# A Phenylalanine on a Strand: A Minibinder Against a Thioredoxin-Domain Protein

The most distinctive feature of this binding site was a phenylalanine on one of the target's strands, a large, flat, greasy side chain within reach of a partner. The target was a thioredoxin domain-containing protein, or one domain of it; its partner was a minibinder of 72 residues.

Target sequence: MNQLENQQQLDALKQDKEAVLILFGGANCGVCQTIKPQIFDKFSVKFPKLEMVYIDCEQLQEVCAQHGVFSLPVVQVFFMGQKFIEEIRGFSLIALEQEIEKTYAKMNG

Starting binder sequence: GPPGEKYYVEDLKGNKIEVESEEEEKIKKAEYEMMKKQGLTYEDSKDPEKYKEFLKTPGMRKLLKLLKSLLQ

The predicted pose of the binder on its target:
Amino acid sequence: MNQLENQQQLDALKQDKEAVLILFGGANCGVCQTIKPQIFDKFSVKFPKLEMVYIDCEQLQEVCAQHGVFSLPVVQVFFMGQKFIEEIRGFSLIALEQEIEKTYAKMNG
Amino acid sequence: GPPGEKYYVEDLKGNKIEVESEEEEKIKKAEYEMMKKQGLTYEDSKDPEKYKEFLKTPGMRKLLKLLKSLLQ
């Protein structure tokens, strides 16, 4: 999972990709470091067109604040440049997967 | 929305346009962002025939399907 270095990279992905998953985390977030590989390994197989990126909120504090991220971890999923899924701390990866499936079904139905 | 609450969106020139609901604000904001992505001008956004064709583009059709589900 690629770690972004600035907001310009994120803005380009939102513009260029049909779907983007953002994991907001931090080096001192043990849960974030645990779920990061789990999300990437499973979702890259199930959703091959889903772009997946990591943002370190200790490094990119303003980017996280602008996305309304004030606790960790957070997952936001953008489709067609707009946020349609947000999961905040304590979320189920199975539930997240199901929401992504449902959103793809609505977009492509 | 609640009485007295006002909602606004910026058009392609940056003008603030009052809308009637939070739902309309979300839809119109997403439309203007998609228009920018597709390279439409302000004049295009005011042309009824060009707006009709814009709504038929694959990207906008997908976005409208998603936005309809958001308004549940």

The phenylalanine was the target's F84. Near it lay F79 and Q82 on strands, M80 in a loop, and T103, K106 and M107 on a helix. The edges of the site were more polar, with E18 and G109 in loops and Q15 at a helix.

The binder met this surface with two helices. From helix 4, L66 packed against F79, F84, T103, K106 and M107, while L63, L67 and L70 also touched F84. K62 formed a salt bridge with the target's E18, and the side chain of K65 hydrogen-bonded to the backbone of G109. From helix 1, A30 met Q82, M34 met M80, and K37 reached Q15.

Each mutant below was built on the incumbent, the best design up to that point. Structures and binding outcomes alike were calculated, not measured, and only experiment could confirm them.

## Q38M with L70W

On the matter of Q38M and L70W, predicted binding suffered badly, and the incumbent stayed. Q38, on helix 1, had no steady target contact; L70, on helix 4, packed on F84. The mutant's modelled placement on the target was not dependable, so its new contacts could not be read. Both mutations brought in larger or greasier side chains, but the pair could not be separated, and the contacts did not explain the loss.

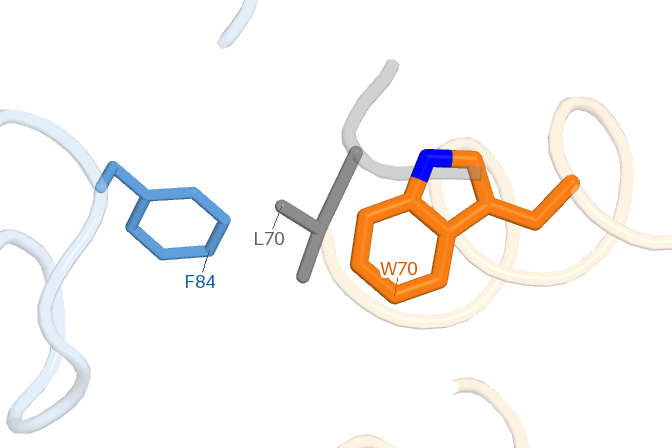
L70W laid onto the earlier design's pose, with the old side chain gray, the new one orange and the target's F84 blue. Dashes in these pictures mark polar contacts in a single prediction; the text goes by what most predictions agree on, which may be fewer bonds.

## K65H

Mutant K65H; the modelled target binding was greatly diminished, and the mutation was dropped. On helix 4, K65 had packed on M107 and hydrogen-bonded through its side chain to the backbone of G109. With histidine, no trustworthy arrangement emerged. Histidine is shorter than lysine and usually carries less positive charge, which may have made it a poor stand-in here.

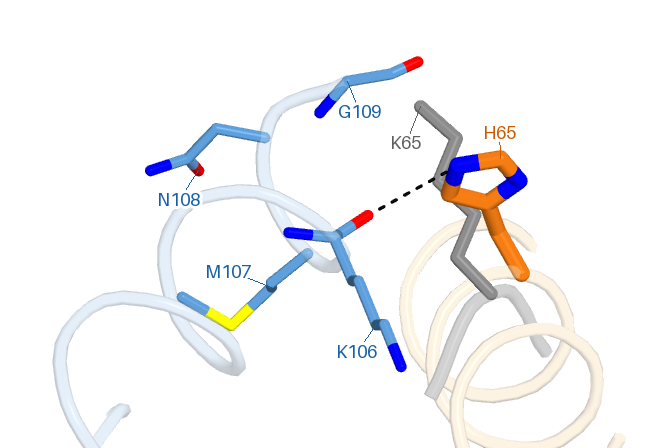
K65H beside the target's K106, M107, N108 and G109.

## L55K

For the L55K variant, the predicted strength of binding shrank, and the incumbent was kept. L55 sat on helix 3, without steady contact to the target. The mutant's pose was too uncertain to interpret. Exchanging a greasy side chain for a charged one might have disturbed the binder itself, but the contacts offered no direct explanation.

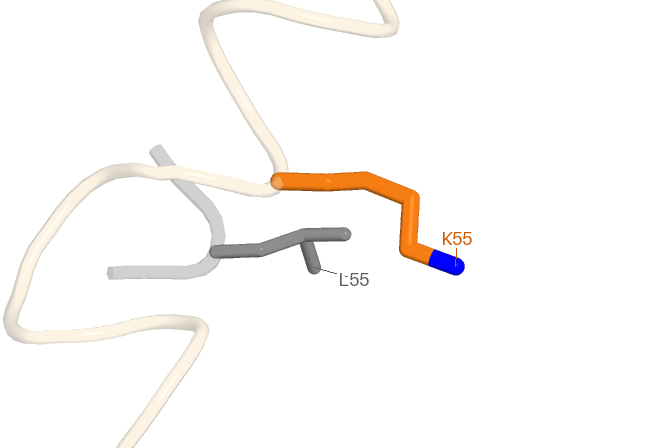
L55K on helix 3, where no target residue is close enough to be drawn.

## L66I with L67M

After L66I and L67M, the binder was expected to bind much more loosely, and neither mutation was carried forward. These neighbors on helix 4 both faced greasy surface: L66 touched F79, F84, T103, K106 and M107, and L67 packed on F84. All four side chains involved are nonpolar, so the shape of the fit, rather than polarity, may have been at stake. The model gave no reliable pose, and the fault could not be assigned to either mutation.

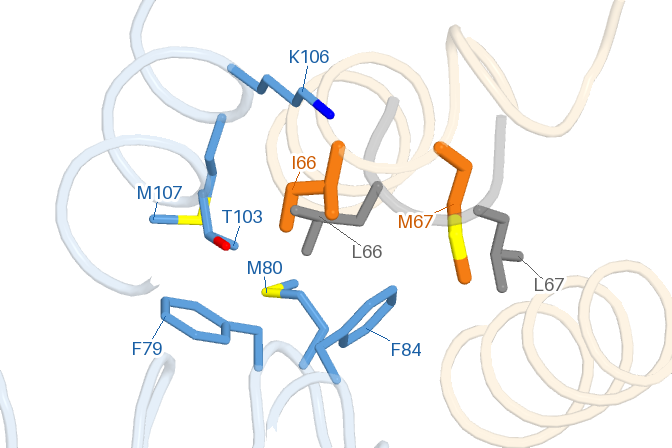
L66I and L67M near the target's F79, M80, F84, T103, K106 and M107.

## K37V with G59Q

Introduced into the binder, K37V and G59Q gave a predicted affinity that was conserved, about level with the incumbent, which remained in place. On helix 1, K37 had packed on Q15 and hydrogen-bonded through its side chain to that residue's backbone. V37 still packed there, now with a hydrogen bond from its own backbone to Q15. At the start of helix 4, G59 had only grazed M80, whereas Q59 packed on it.

Elsewhere, A30 exchanged its packing on Q82 for a backbone hydrogen bond to the same residue, and L63 gained contact with Q82. The new contacts may simply have offset the old ones.

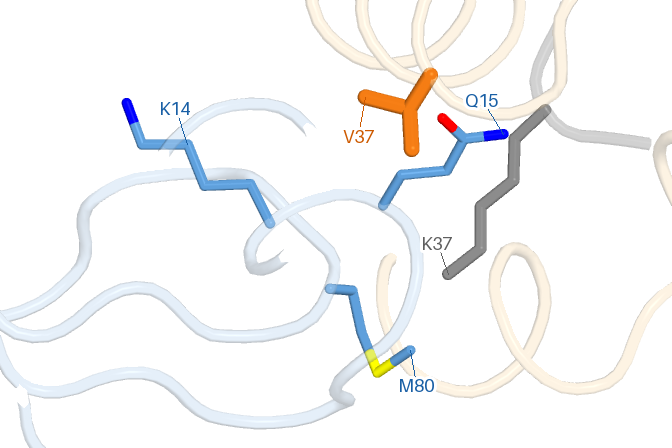
K37V beside the target's K14, Q15 and M80.

## M34A with G59K

On the matter of M34A and G59K, predicted binding suffered, and the incumbent was retained. M34, on helix 1, had packed on M80; A34 merely brushed Q82. K59 packed on M80 and hydrogen-bonded to the backbone of Q15, but K37 lost both its packing and its hydrogen bond there. A30 also let go of Q82, while L63 gained Q82 and L70 gained K106.

Alanine is much smaller than methionine, so lost packing on M80 was a plausible cost, though G59K could have contributed.

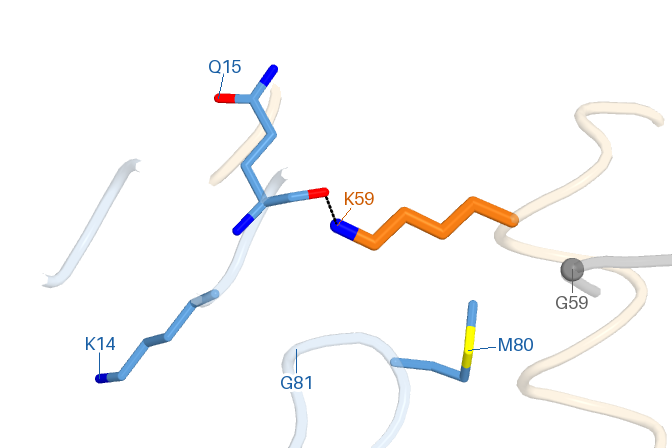
G59K near the target's K14, Q15, M80 and G81.

## K68L with Q72E

Mutant K68L with Q72E; the predicted target binding was enhanced, and both mutations entered the new incumbent. K68 lay on helix 4 and Q72 in the loop at the chain's end. Neither had a steady target contact before or after the change. One mutation replaced a charge with a greasy side chain, and the other added a negative charge, but the contacts did not show why the pair helped or which member mattered.

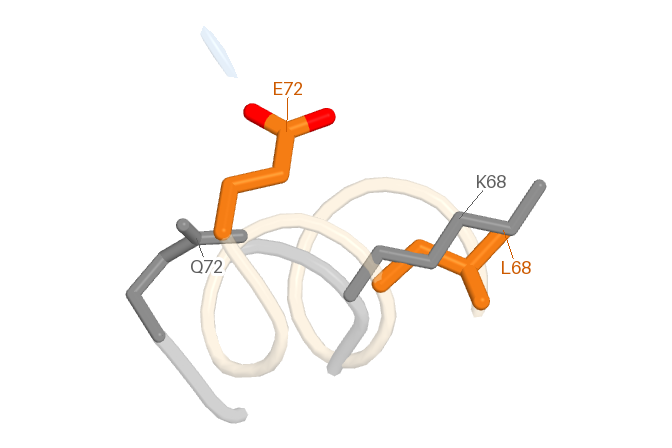
K68L and Q72E, where no target residue is close enough to be drawn.

## K62I

For the K62I variant, the predicted strength of binding shrank sharply, and the lysine was kept. K62, on helix 4, packed on E18, M80 and M107 and formed a salt bridge with E18. No convincing pose was found for the isoleucine version. Isoleucine has no charge with which to answer the target's acidic E18, a likely reason for the loss.

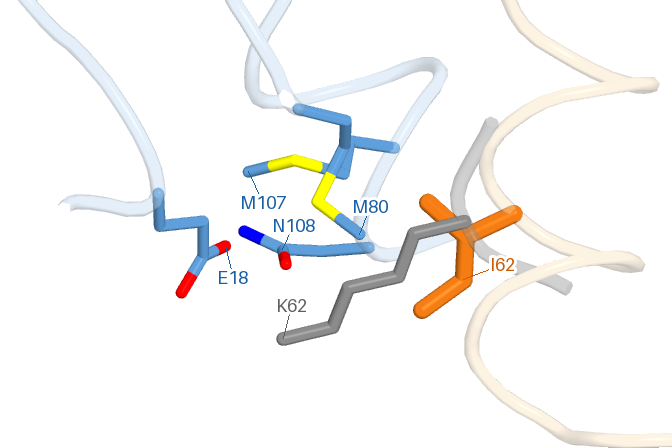
K62I beside the target's E18, M80, M107 and N108.

## L67M with S69L

After L67M and S69L, the binder was expected to bind more loosely, and the incumbent held its place. M67 lost the steady packing on F84 that L67 had provided. On the same helix, S69 had packed on K106; L69 touched both T103 and K106. K65 gained packing on G109 and L66 gained M80, but M34, K62 and L63 all lost contact with M80.

The weaker hold on F84 and M80 may have outweighed the gains. The pair did not show which mutation was responsible.

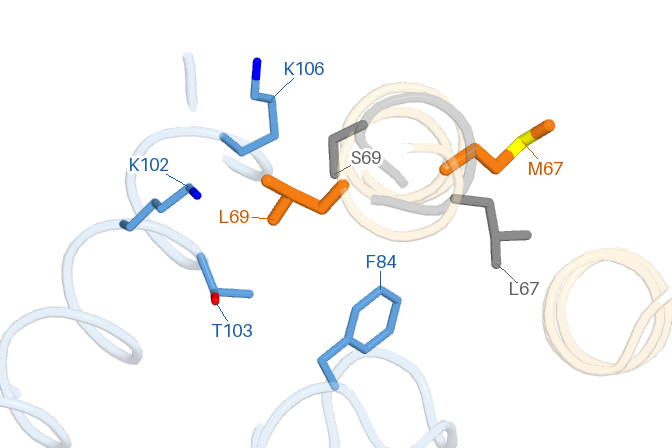
S69L and L67M near the target's F84, K102, T103 and K106.

## L66I with L70W

Introduced into the binder, L66I and L70W gave a predicted affinity that was compromised, so neither was adopted. I66 kept its contacts with F79, F84 and M107, and exchanged T103 for K106. W70 stayed on F84 and added Q82. The lost packing on T103 may have mattered, but the two mutations could not be judged separately.

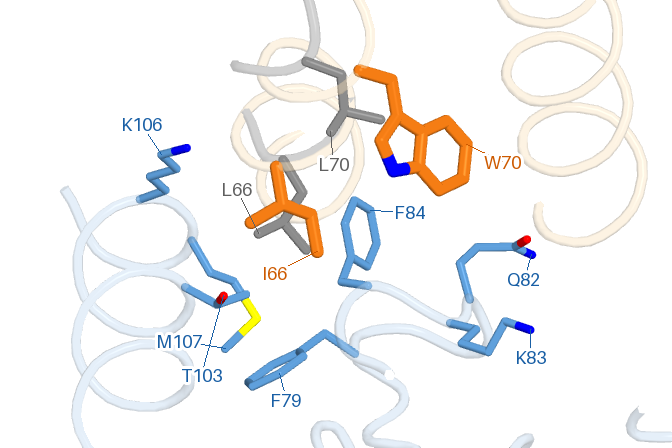
L66I and L70W among the target's F79, Q82, K83, F84, T103, K106 and M107.

## L67Q

On the matter of L67Q, predicted binding suffered severely, and leucine stayed in the incumbent. L67 packed on F84 from helix 4. The glutamine mutant had no pose firm enough to reveal new contacts. Glutamine is polar, so it probably suited the greasy face of F84 less well.

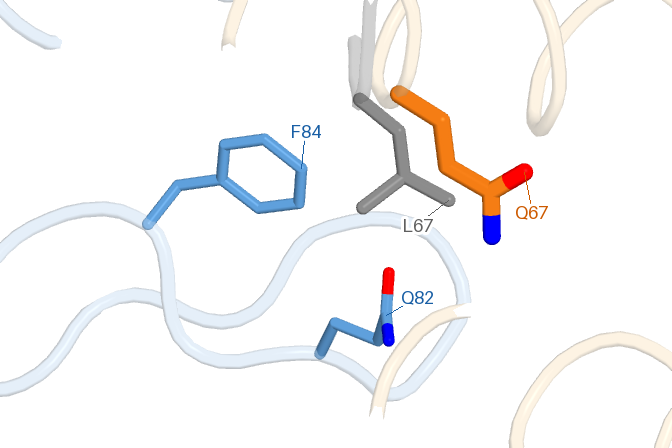
L67Q beside the target's Q82 and F84.

## G59S with S69L

Mutant G59S with S69L; the predicted target binding was preserved, with no clear gain to justify replacing the incumbent. S59 grazed M80 just as G59 had, and L69 packed on K106 as S69 had. L66 gained M80 and L68 gained K106, while M34 lost M80. With the mutated positions holding much the same contacts, a similar result was unsurprising.

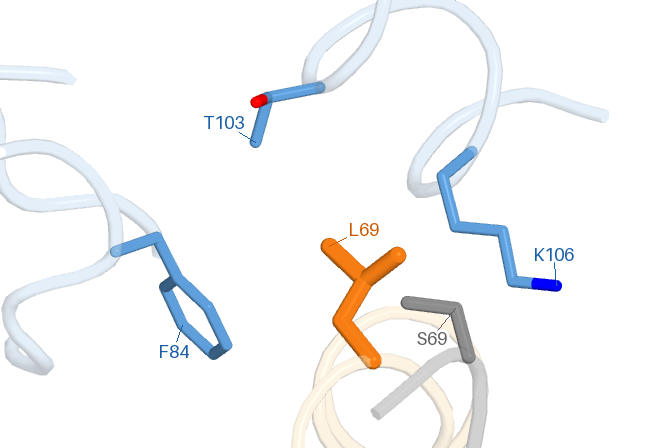
S69L near the target's F84, T103 and K106.

## L67T

For the L67T variant, the predicted strength of binding shrank greatly, and the mutation was set aside. L67 had packed on F84. Threonine is smaller and more polar than leucine, so it probably offered that aromatic ring a poorer partner. The modelled pose was too unsettled to show where T67 went.

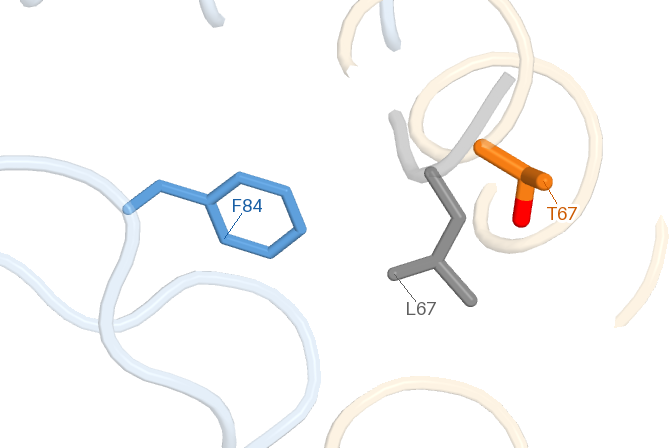
L67T beside the target's F84.

## E33N with K62R

After E33N and K62R, the binder was expected to bind far more loosely, and the incumbent was unchanged. On helix 1, E33 hydrogen-bonded to Q82; on helix 4, K62 paired with E18 and packed on M80 and M107. Arginine keeps the positive charge but is bulkier, while asparagine is shorter than glutamate and uncharged. Either change might have upset the fit. Without a dependable pose, the blame could not be divided.

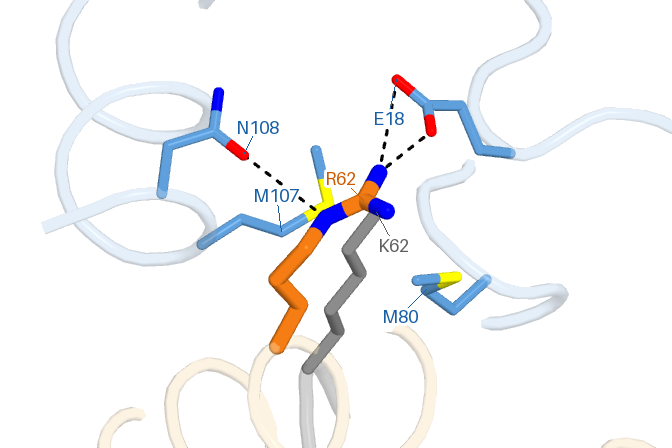
K62R beside the target's E18, M80, M107 and N108.

## K65R with L66K

Introduced into the binder, K65R and L66K gave a predicted affinity that was badly compromised, and both were rejected. K65 had met M107 and the backbone of G109; L66 had packed on F79, F84, T103 and M107. K65R preserved the charge, but L66K put a new one where a greasy side chain had been, the more obvious mismatch. That remained an inference, since the mutations came together and no clear pose resulted.

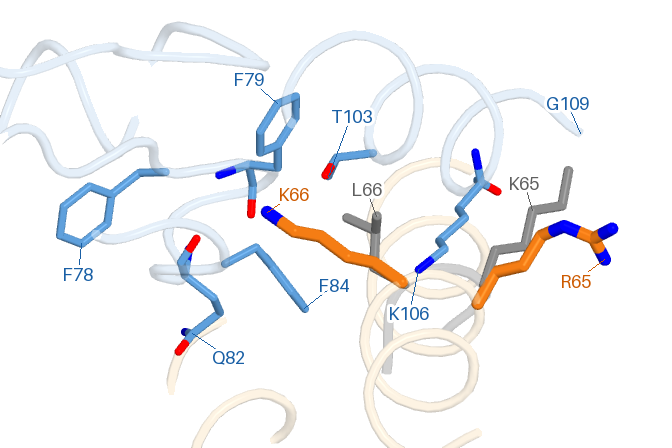
L66K and K65R laid onto the earlier design's pose, near the target's F78, F79, Q82, F84, T103, K106 and G109.

## K37F with K62H

On the matter of K37F and K62H, predicted binding suffered heavily, and the incumbent survived. K37 packed on Q15 from helix 1, and K62 held the salt bridge with E18. Histidine usually carries less positive charge than lysine, so a weaker pairing with E18 was a reasonable suspicion. K37F may also have done harm, and the model gave no firm placement to settle the question.

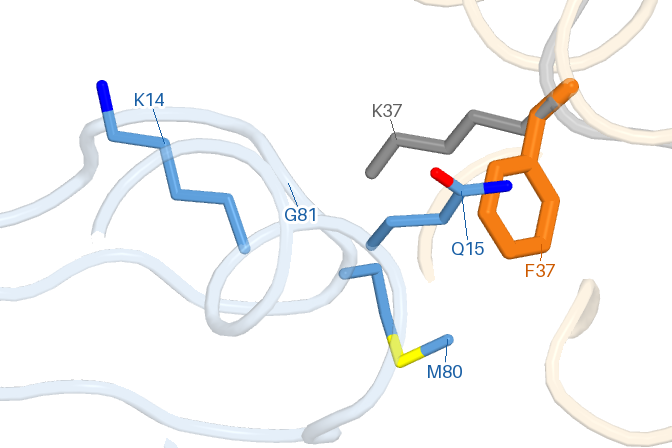
K37F laid onto the earlier design's pose, near the target's K14, Q15, M80 and G81.

## G59S with L70W

Mutant G59S with L70W; the predicted target binding was enhanced, and both mutations joined the new incumbent. S59 still only grazed M80. W70 packed on F84, as L70 had, while M34 lost its contact with M80. Tryptophan offers a broad aromatic surface to the target's phenylalanine, a plausible source of the gain, although G59S was not tested alone.

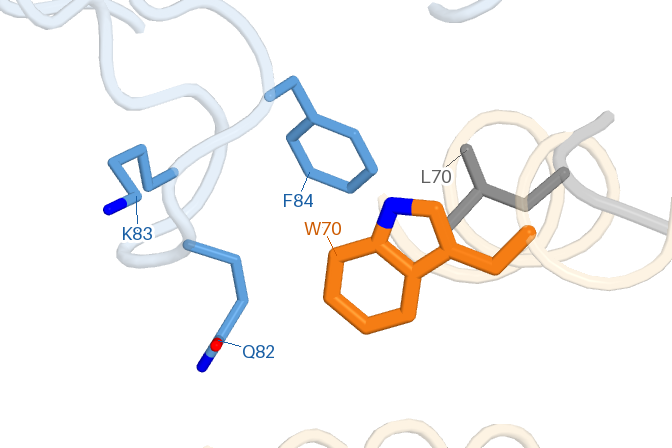
L70W beside the target's Q82, K83 and F84.

## L67M

For the L67M variant, the predicted strength of binding grew, and methionine was carried into the new incumbent. In this background L67 had only grazed F84, and M67 did the same. Around it, L63 gained F84 and W70 gained Q82, while L66 and S69 gave up K106. As the only mutation here, L67M could be credited with the gain, perhaps by letting its neighbors settle differently.

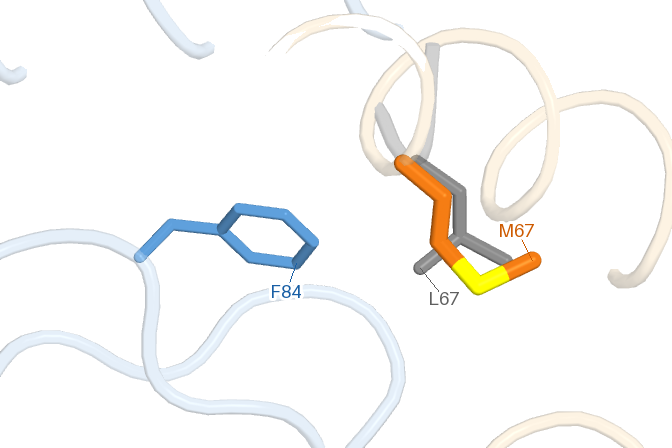
L67M beside the target's F84.

## E33Y with L66A

After E33Y and L66A, the binder was expected to bind much more loosely, and the incumbent stood. E33 had hydrogen-bonded to Q82, and L66 had packed on F79, M80, F84, T103 and M107. Alanine is far smaller than leucine and probably left much of that greasy surface uncovered. E33Y also removed an acidic side chain, so the loss could not be laid on L66A alone, and the pose was too doubtful to help.

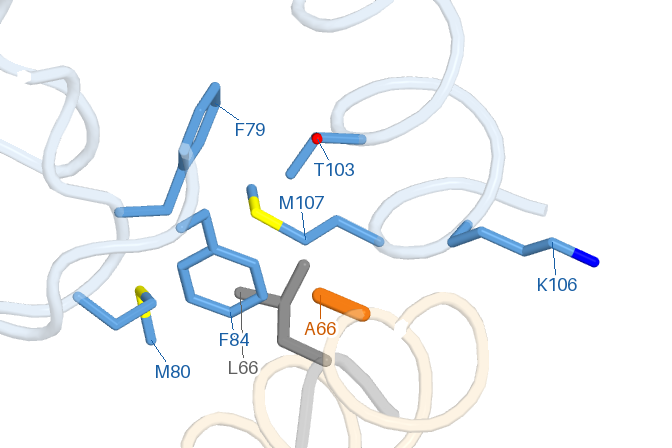
L66A among the target's F79, M80, F84, T103, K106 and M107.

## The final design

The overall best was the mutant completed by L67M. It carried G59S, L67M, K68L, L70W and Q72E, and its predicted binding was far stronger than that of the starting design.

Final binder sequence: GPPGEKYYVEDLKGNKIEVESEEEEKIKKAEYEMMKKQGLTYEDSKDPEKYKEFLKTPSMRKLLKLMLSWLE

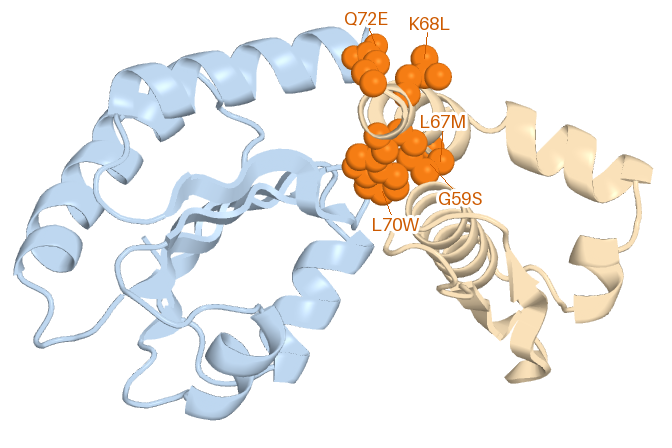
The whole final complex, with the target pale blue, the binder pale orange and the side chains that differ from the start shown as orange spheres.

## What this target wants from a binder

The predictions favor a greasy helix 4 over the target's F79, M80, F84 and M107. L66 sat at its center, and every replacement tried there, isoleucine, lysine or alanine, accompanied a loss. Each came with another mutation, so the case for leucine is strong but not isolated. Position 70 can hold tryptophan against F84 and Q82, though its success depended on the accompanying mutations. Position 67 favors a nonpolar side chain: glutamine and threonine each failed alone, while methionine helped alone only once W70 and S59 were present.

At the polar edges, the predictions favor lysine. K62 answers E18, and its replacement by isoleucine alone was costly; arginine and histidine also came with losses, but in pairs. K65 reaches M107 and the backbone of G109, and histidine alone was a poor substitute.

Helix 1 plays a supporting part. E33 bonds to Q82, M34 packs on M80 and K37 meets Q15. Evidence here is softer, because these positions were changed only in pairs, and K37V with G59Q cost nothing clear.

What the predictions advise against is polarity at position 67 and loss of the positive charge at position 62. They also counsel caution with a charge or a much smaller side chain at position 66. Finally, contact is not the whole story: L55K hurt and K68L with Q72E helped, all at positions without steady contact with the target.